Antibody Mutations Against an ABM Domain-Containing Protein

The target is an ABM domain-containing protein from the Terrabacteria group, and the sequence shown may be one domain of it.

Target sequence: MEHVRIATYEIKKGSFQEIADVAKTGMLRTFQEQPGFIRYGLADLGDKTCLSLSLWETRHAADSSVPVAANWVREHMSDRVELRSSLIGDFAFNEGTLAKV

Starting antibody, heavy and light variable domains, each numbered sequentially along its chain: VH: EVQLQESGPSLVKPSQTLSLTCSVTGDSISRNFWSWIRKFPGNKLEYMGYINIGGYTYYHPSLKSRISITRDTSKNQHYLQLSSVTTEDTATYYCANRHLEYWGEGTLVTVSA VL: DIVLTQSPATLSVTPGDSVSLSCRASQSVLDFLHWYQQKSHESPRLLIKYATERESGIPSRFSGSGSGTDFTLSINSVETEDFGMYFCQQRFRGRNTFGGGTKLEIK

Every structure and every binding outcome described here is a computed prediction, not a laboratory measurement.

The first step combines heavy R98K, in CDR-H3, with light R91A/F92G, in CDR-L3. Predicted binding is sharply reduced. In the starting antibody, heavy Arg98 forms a salt bridge with target Glu33, while light Arg91 and Phe92 only graze the target near Gln32. The variant cannot be placed reliably on the target, so its new contacts are unknown. Lysine keeps the positive charge at heavy 98, but alanine removes the one at light 91, close to acidic Glu33, which may be part of the cost. The three mutations are not separated.

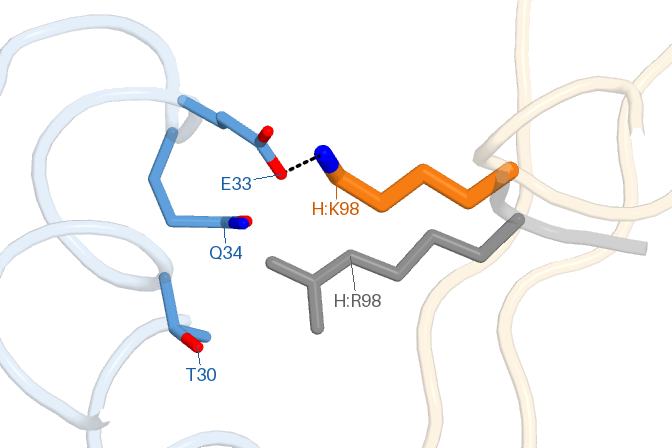
Heavy R98K near target Thr30, Glu33 and Gln34, with the old side chain in gray, the new one in orange and the target's residues in blue. Here and below, any dashes link polar atoms that lie close in one sampled model; the discussion ignores those that don't recur across predictions.

Step two joins heavy Y50F/G54V, in CDR-H2, with light Y50Q, in CDR-L2. It is expected to reduce affinity greatly. Light Tyr50 starts out packed against target Arg29 and Glu33, with a hydrogen bond to Glu33. Heavy Tyr50 and Gly54 have only marginal contact, with Gln34 and Pro35 and with Pro67 respectively. No dependable arrangement emerges for the variant. Glutamine is polar but has no ring, so it probably cannot replace tyrosine's combination of packing and hydrogen bonding, though the heavy-chain changes may also contribute.

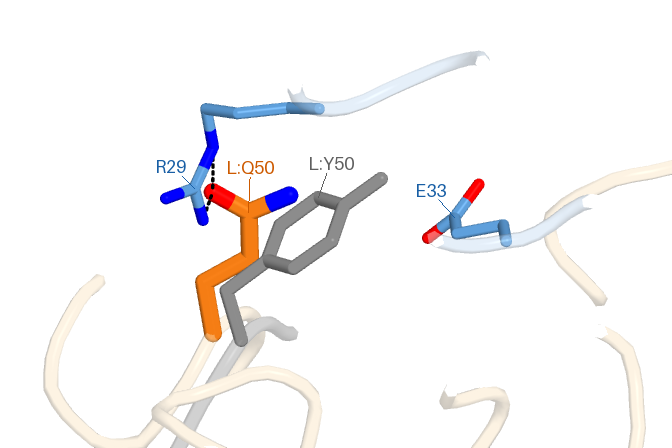
Light Y50Q beside target Arg29 and Glu33.

The third step is a single mutation, heavy N52R in CDR-H2. Predicted binding falls steeply. The asparagine side chain hydrogen-bonds to the backbone of target Ser64, and with arginine the predicted complex is too uncertain to show what replaces that bond. Because nothing else changes, the loss belongs to this position. Arginine is much longer than asparagine and carries a charge, so it is probably too large for the space beside Ser64.

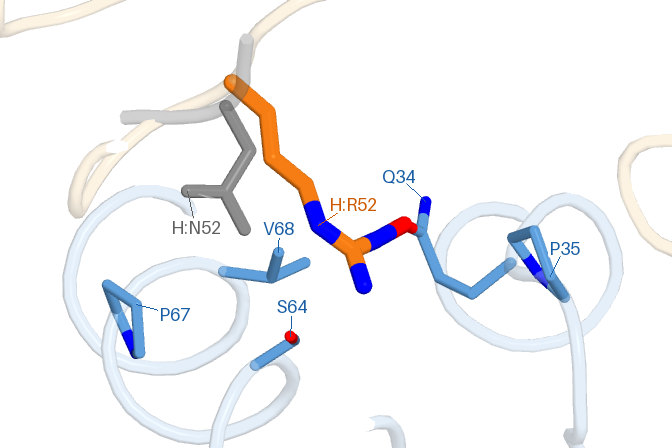
Heavy N52R with target Gln34, Pro35, Ser64, Pro67 and Val68.

The next step pairs heavy Y58T, in CDR-H2, with light G94T, in CDR-L3. Predicted binding is again much reduced. Heavy Tyr58 packs against target Pro35, His60 and Ser64 and hydrogen-bonds to Ser64; light Gly94 joins its backbone to that of Glu33. The variant's position on the target is not trustworthy. One possible reason is that threonine adds bulk where glycine lies close to the target, but the loss of the tyrosine ring is not ruled out.

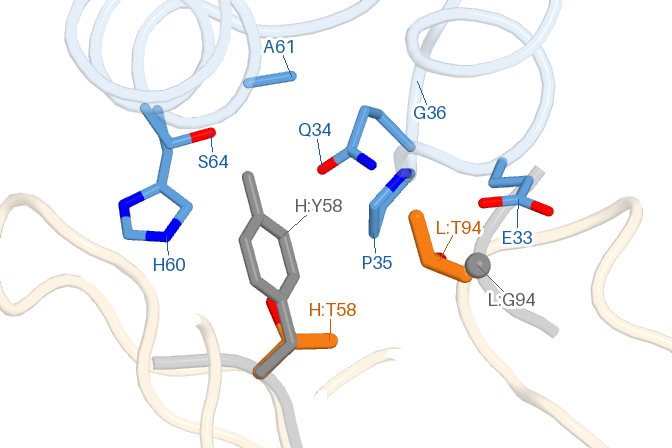
Heavy Y58T and light G94T, laid onto the earlier design's pose, near target Glu33, Pro35, His60 and Ser64.

Step five changes three CDR-H2 residues together, heavy Y50W/N52Y/T57H. The result is a large predicted loss of affinity. Before the change, Tyr50 lightly touches target Gln34 and Pro35, the Asn52 side chain bonds to the backbone of Ser64, and Thr57 uses its own backbone to bond with His60. None of the new contacts can be read with confidence. All three replacements are larger than the originals, so crowding is a plausible cause, shared among them in unknown proportions.

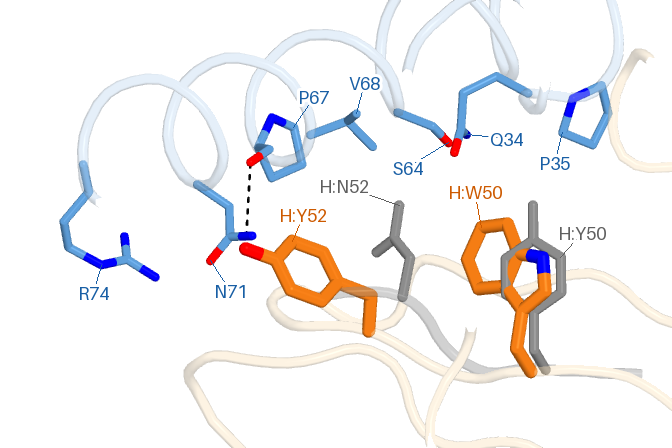
Heavy Y50W and N52Y with target Gln34, Ser64, Val68 and Asn71 among the residues drawn.

In step six, heavy Y58H and H99R, in CDR-H2 and CDR-H3, are combined with light F92Q in CDR-L3. Predicted binding is reduced, plainly but less drastically. Here the contacts can be followed. His58 keeps the packing on target Pro35 but loses His60 and Ser64, along with the hydrogen bond to Ser64. Arg99 exchanges a hydrogen bond with Glu33 for a salt bridge, and Gln92 still only skims Gln32. Elsewhere, heavy Phe33 loses its packing on Gln34, and light Arg93 loses its side-chain bond to the backbone of Phe37. The new charge pair probably does not make up for these losses.

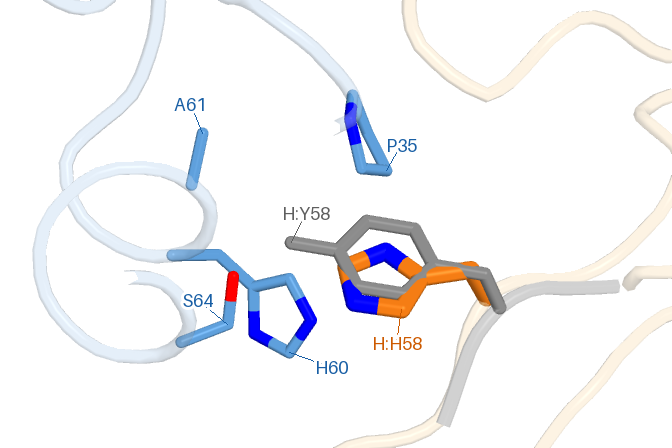
Heavy Y58H near target Pro35, His60, Ala61 and Ser64.

Step seven is heavy I53P/R98K/E101A, one change in CDR-H2 and two in CDR-H3. Predicted binding is improved, and this variant becomes the current lead. Pro53 packs on target Asn71 as isoleucine did, Lys98 keeps the salt bridge with Glu33, and position 101 has no steady target contact before or after. The gains lie nearby: the backbone of Arg31 bonds to Asn71, its side chain packs on Arg74, and Asn52 now packs on Val68. Against these, Thr57 loses its bond to His60, Tyr58 its packing on Ser64, and His99 its bond to Glu33. Proline is rigid and may steady the loop, but the three mutations cannot be credited separately.

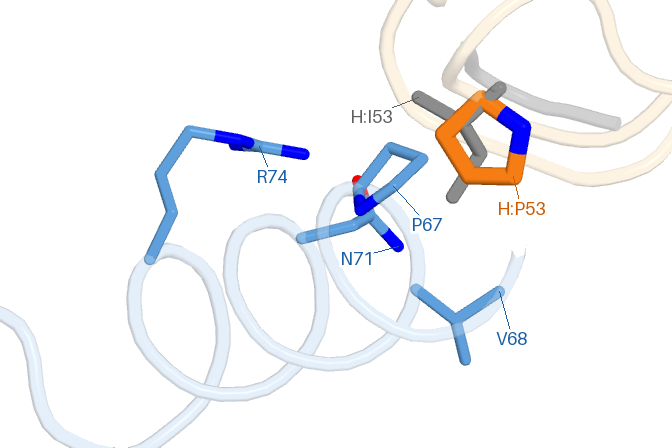
Heavy I53P with target Pro67, Val68, Asn71 and Arg74.

From this lead, the next step makes one mutation, heavy K98L in CDR-H3. Predicted binding is essentially unchanged, so the lead stays in place. Lysine's salt bridge with target Glu33 disappears, and leucine, which has no charge, finds no steady partner on the target. The charge pair therefore seems to contribute little to the prediction here.

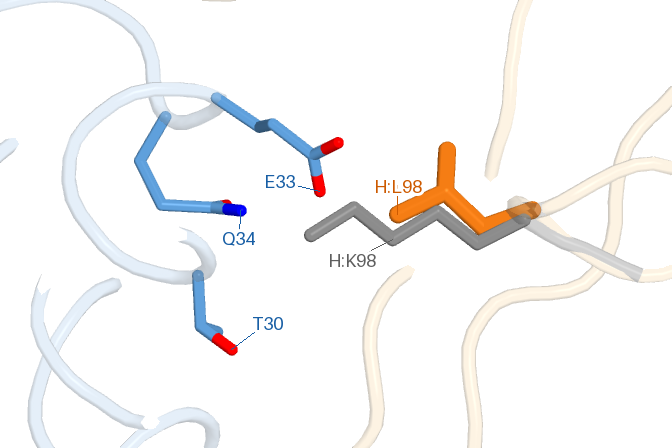
Heavy K98L near target Thr30, Glu33 and Gln34.

Step nine tests heavy G54T/Y56S, in CDR-H2, with light R91F in CDR-L3. A severe loss of affinity is predicted. In the lead, heavy Tyr56 packs broadly over target His60, Asp63, Ser64 and Pro67, and light Arg91 both packs on Glu33 and forms a salt bridge with it. Gly54 is only at the margin, near Pro67. The variant has no placement worth interpreting. Serine has no aromatic ring with which to cover that four-residue patch, a likely contributor, although losing the charge at light 91 may matter too.

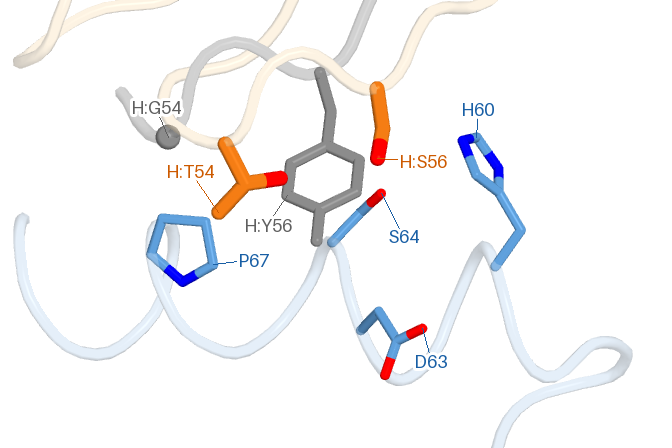
Heavy G54T and Y56S with target His60, Asp63, Ser64 and Pro67.

Step ten is heavy F33W, alone, in CDR-H1. It is expected to reduce affinity, and the lead is retained. Phenylalanine packs on both target Gln34 and Val68, whereas tryptophan keeps only Val68. Heavy Asn52 also loses its packing on Val68. Both side chains are aromatic, so the larger size of tryptophan is the more likely problem.

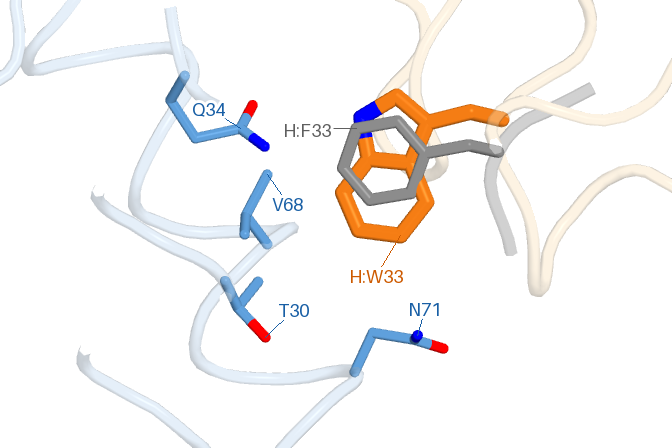
Heavy F33W beside target Thr30, Gln34, Val68 and Asn71.

The following step joins heavy Y58N, in CDR-H2, with light N96W, in CDR-L3. Predicted binding is improved, and the pair is carried forward as the current lead. Asn58 merely brushes target Pro35, where tyrosine had packed. Trp96 goes from no steady contact to packing on Glu33 and hydrogen-bonding, through its side chain, to that residue's backbone. Heavy Asn32 gains bonds to Asn71 from both backbone and side chain, and a side-chain bond to Glu75. Heavy Arg31 gives up its backbone bond to Asn71, and light Arg91 its salt bridge with Glu33. The new polar contacts of Asn32 may help, but neither mutation can claim the gain alone.

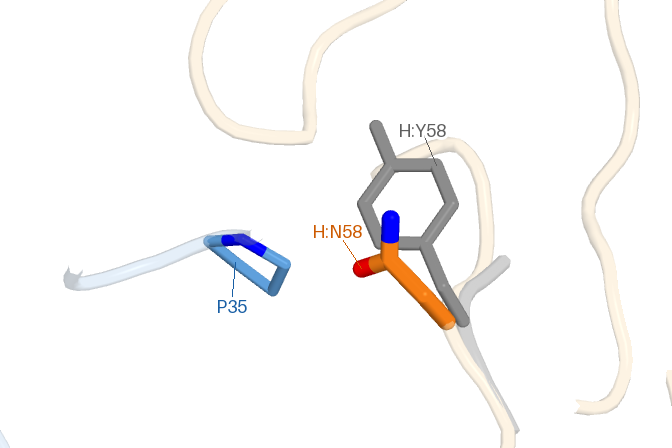
Heavy Y58N at target Pro35.

Step twelve returns to heavy position 52 with N52Y alone. Predicted binding is strongly reduced. Tyr52 packs on target Ser64 and Val68 and hydrogen-bonds to Gln34, but asparagine's bond to the backbone of Ser64 is gone. Heavy Asn32 loses all its bonds to Asn71 and Glu75, while the backbone of Arg31 picks up one to Arg74. Tyrosine is much bulkier than asparagine and probably disturbs the neighboring contacts.

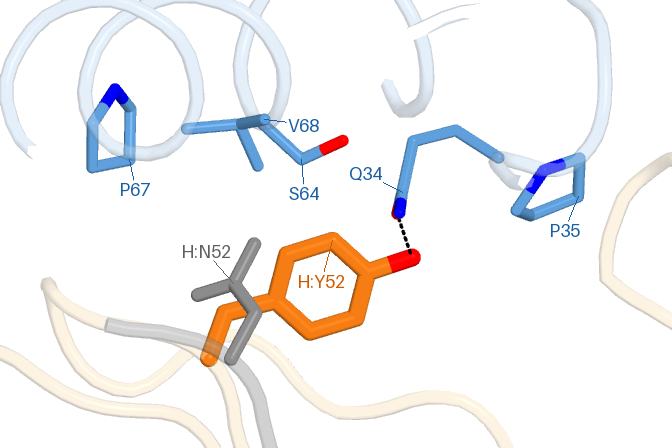
Heavy N52Y with target Gln34, Pro35, Ser64, Pro67 and Val68.

Step thirteen combines heavy K98N with light W96N, both in the third CDR loops. Predicted binding is about the same, and the lead does not change. Asn98 has no salt bridge with target Glu33, and Asn96, the starting residue restored, loses both the packing and the hydrogen bond there. The contacts do not explain why so little changes. They do caution against crediting Trp96 with the earlier gain.

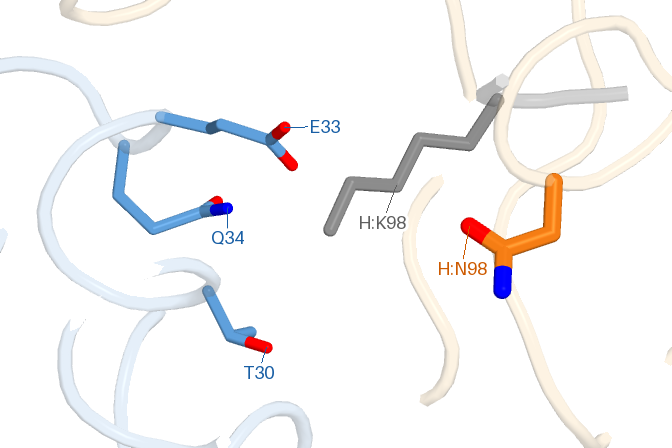
Heavy K98N near target Thr30, Glu33 and Gln34.

Next comes light F92Y, a single mutation in CDR-L3. It leaves predicted binding level with the lead, which stands. Both side chains only graze target Gln32 and Glu33, so an added hydroxyl probably has little to act on.

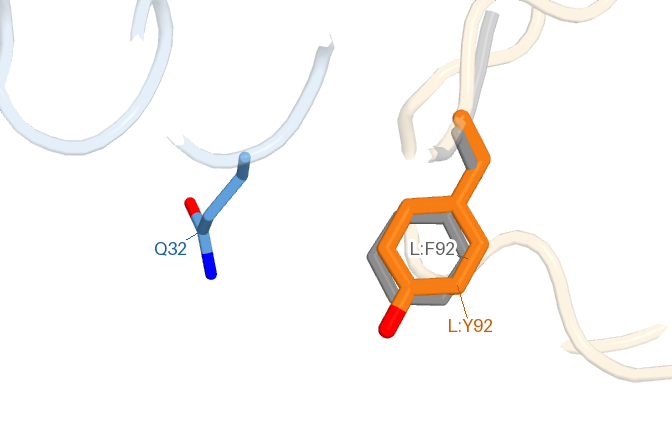
Light F92Y beside target Gln32.

Step fifteen brings together heavy N32Q, in CDR-H1, heavy Y56R, in CDR-H2, and light Y50W, in CDR-L2. Affinity is predicted to drop heavily. The lead relies on all three residues: Asn32 bonds to target Asn71 and Glu75, heavy Tyr56 packs on His60, Asp63, Ser64 and Pro67, and light Tyr50 packs on Arg29 and bonds to Glu33. The variant's contacts cannot be determined. Arginine lacks the aromatic ring of Tyr56, which may account for some of the loss; the shares of the other two remain open.

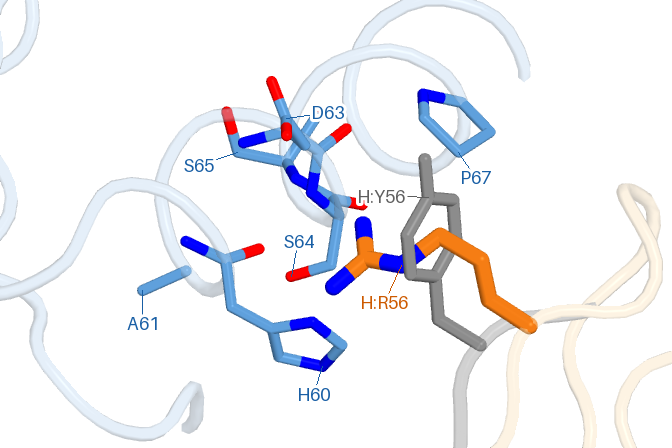
Heavy Y56R, laid onto the earlier design's pose, near target His60, Asp63, Ser64 and Pro67.

Step sixteen is light F32L, alone, in CDR-L1. Predicted binding is improved, and the variant replaces the lead. Leucine packs on the same target residues as phenylalanine, Arg29, Gln32 and Glu33. Around it, light Leu30 now packs on Gln32, and light Arg91 regains its packing and salt bridge with Glu33. Leucine is smaller yet still hydrophobic, which may leave room for these neighbors.

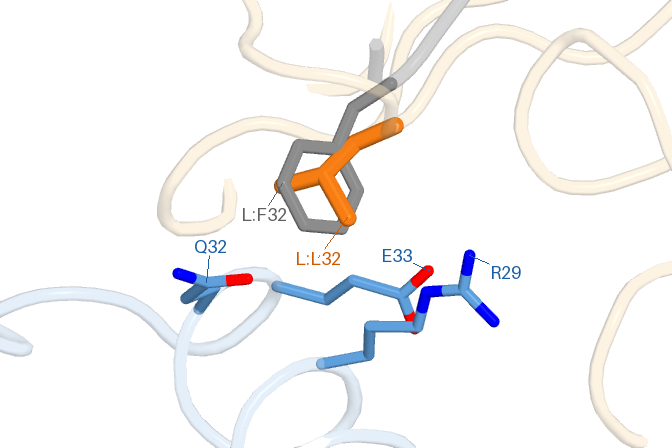
Light F32L with target Arg29, Gln32 and Glu33.

This last variant is the best design overall. It is predicted to bind far better than the starting antibody, with a confidently modelled interface.

Final antibody, heavy and light variable domains: VH: EVQLQESGPSLVKPSQTLSLTCSVTGDSISRNFWSWIRKFPGNKLEYMGYINPGGYTNYHPSLKSRISITRDTSKNQHYLQLSSVTTEDTATYYCANKHLAYWGEGTLVTVSA VL: DIVLTQSPATLSVTPGDSVSLSCRASQSVLDLLHWYQQKSHESPRLLIKYATERESGIPSRFSGSGSGTDFTLSINSVETEDFGMYFCQQRFRGRWTFGGGTKLEIK

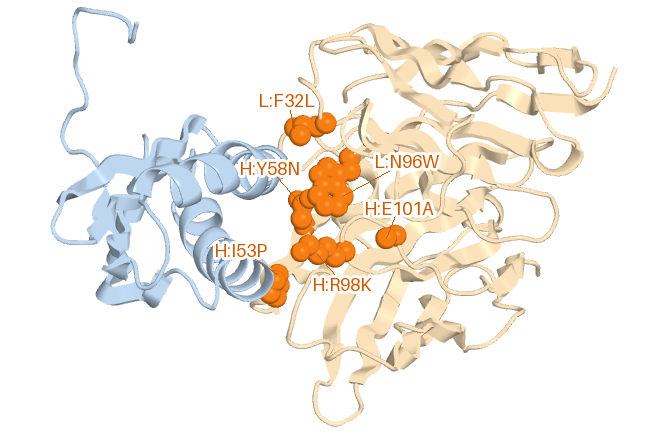
The whole final complex, with the target in pale blue, the antibody in pale orange and the side chains that differ from the start as orange spheres.

For this target, the predictions favor a light chain that answers the charges of Arg29 and Glu33. Light Asp31 and Glu53 pair with Arg29, and Arg93 reaches Gln32, Phe37 and Glu57, though none of these three is tested by mutation. Tyrosine suits light 50, a positive charge suits light 91, and glycine suits light 94, but the evidence for each comes from combined mutations. Light 32 favors leucine over phenylalanine.

On the heavy chain, the clearest lesson is to keep Asn52 beside Ser64, since arginine and tyrosine each fail there alone in the predictions. Phe33 is preferred to tryptophan. Tyr56 appears to need its aromatic ring over His60, Asp63, Ser64 and Pro67, and Gly54 may need to stay small, again on combined evidence. Pro53 and Asn58 belong to improved combinations, without separate proof. Heavy 98 is permissive: its lysine pairs with Glu75 in the final model, yet leucine costs little in an earlier lead. What the predictions advise against is bulk at heavy 52 or 33, and giving up the tyrosines at heavy 56 and light 50.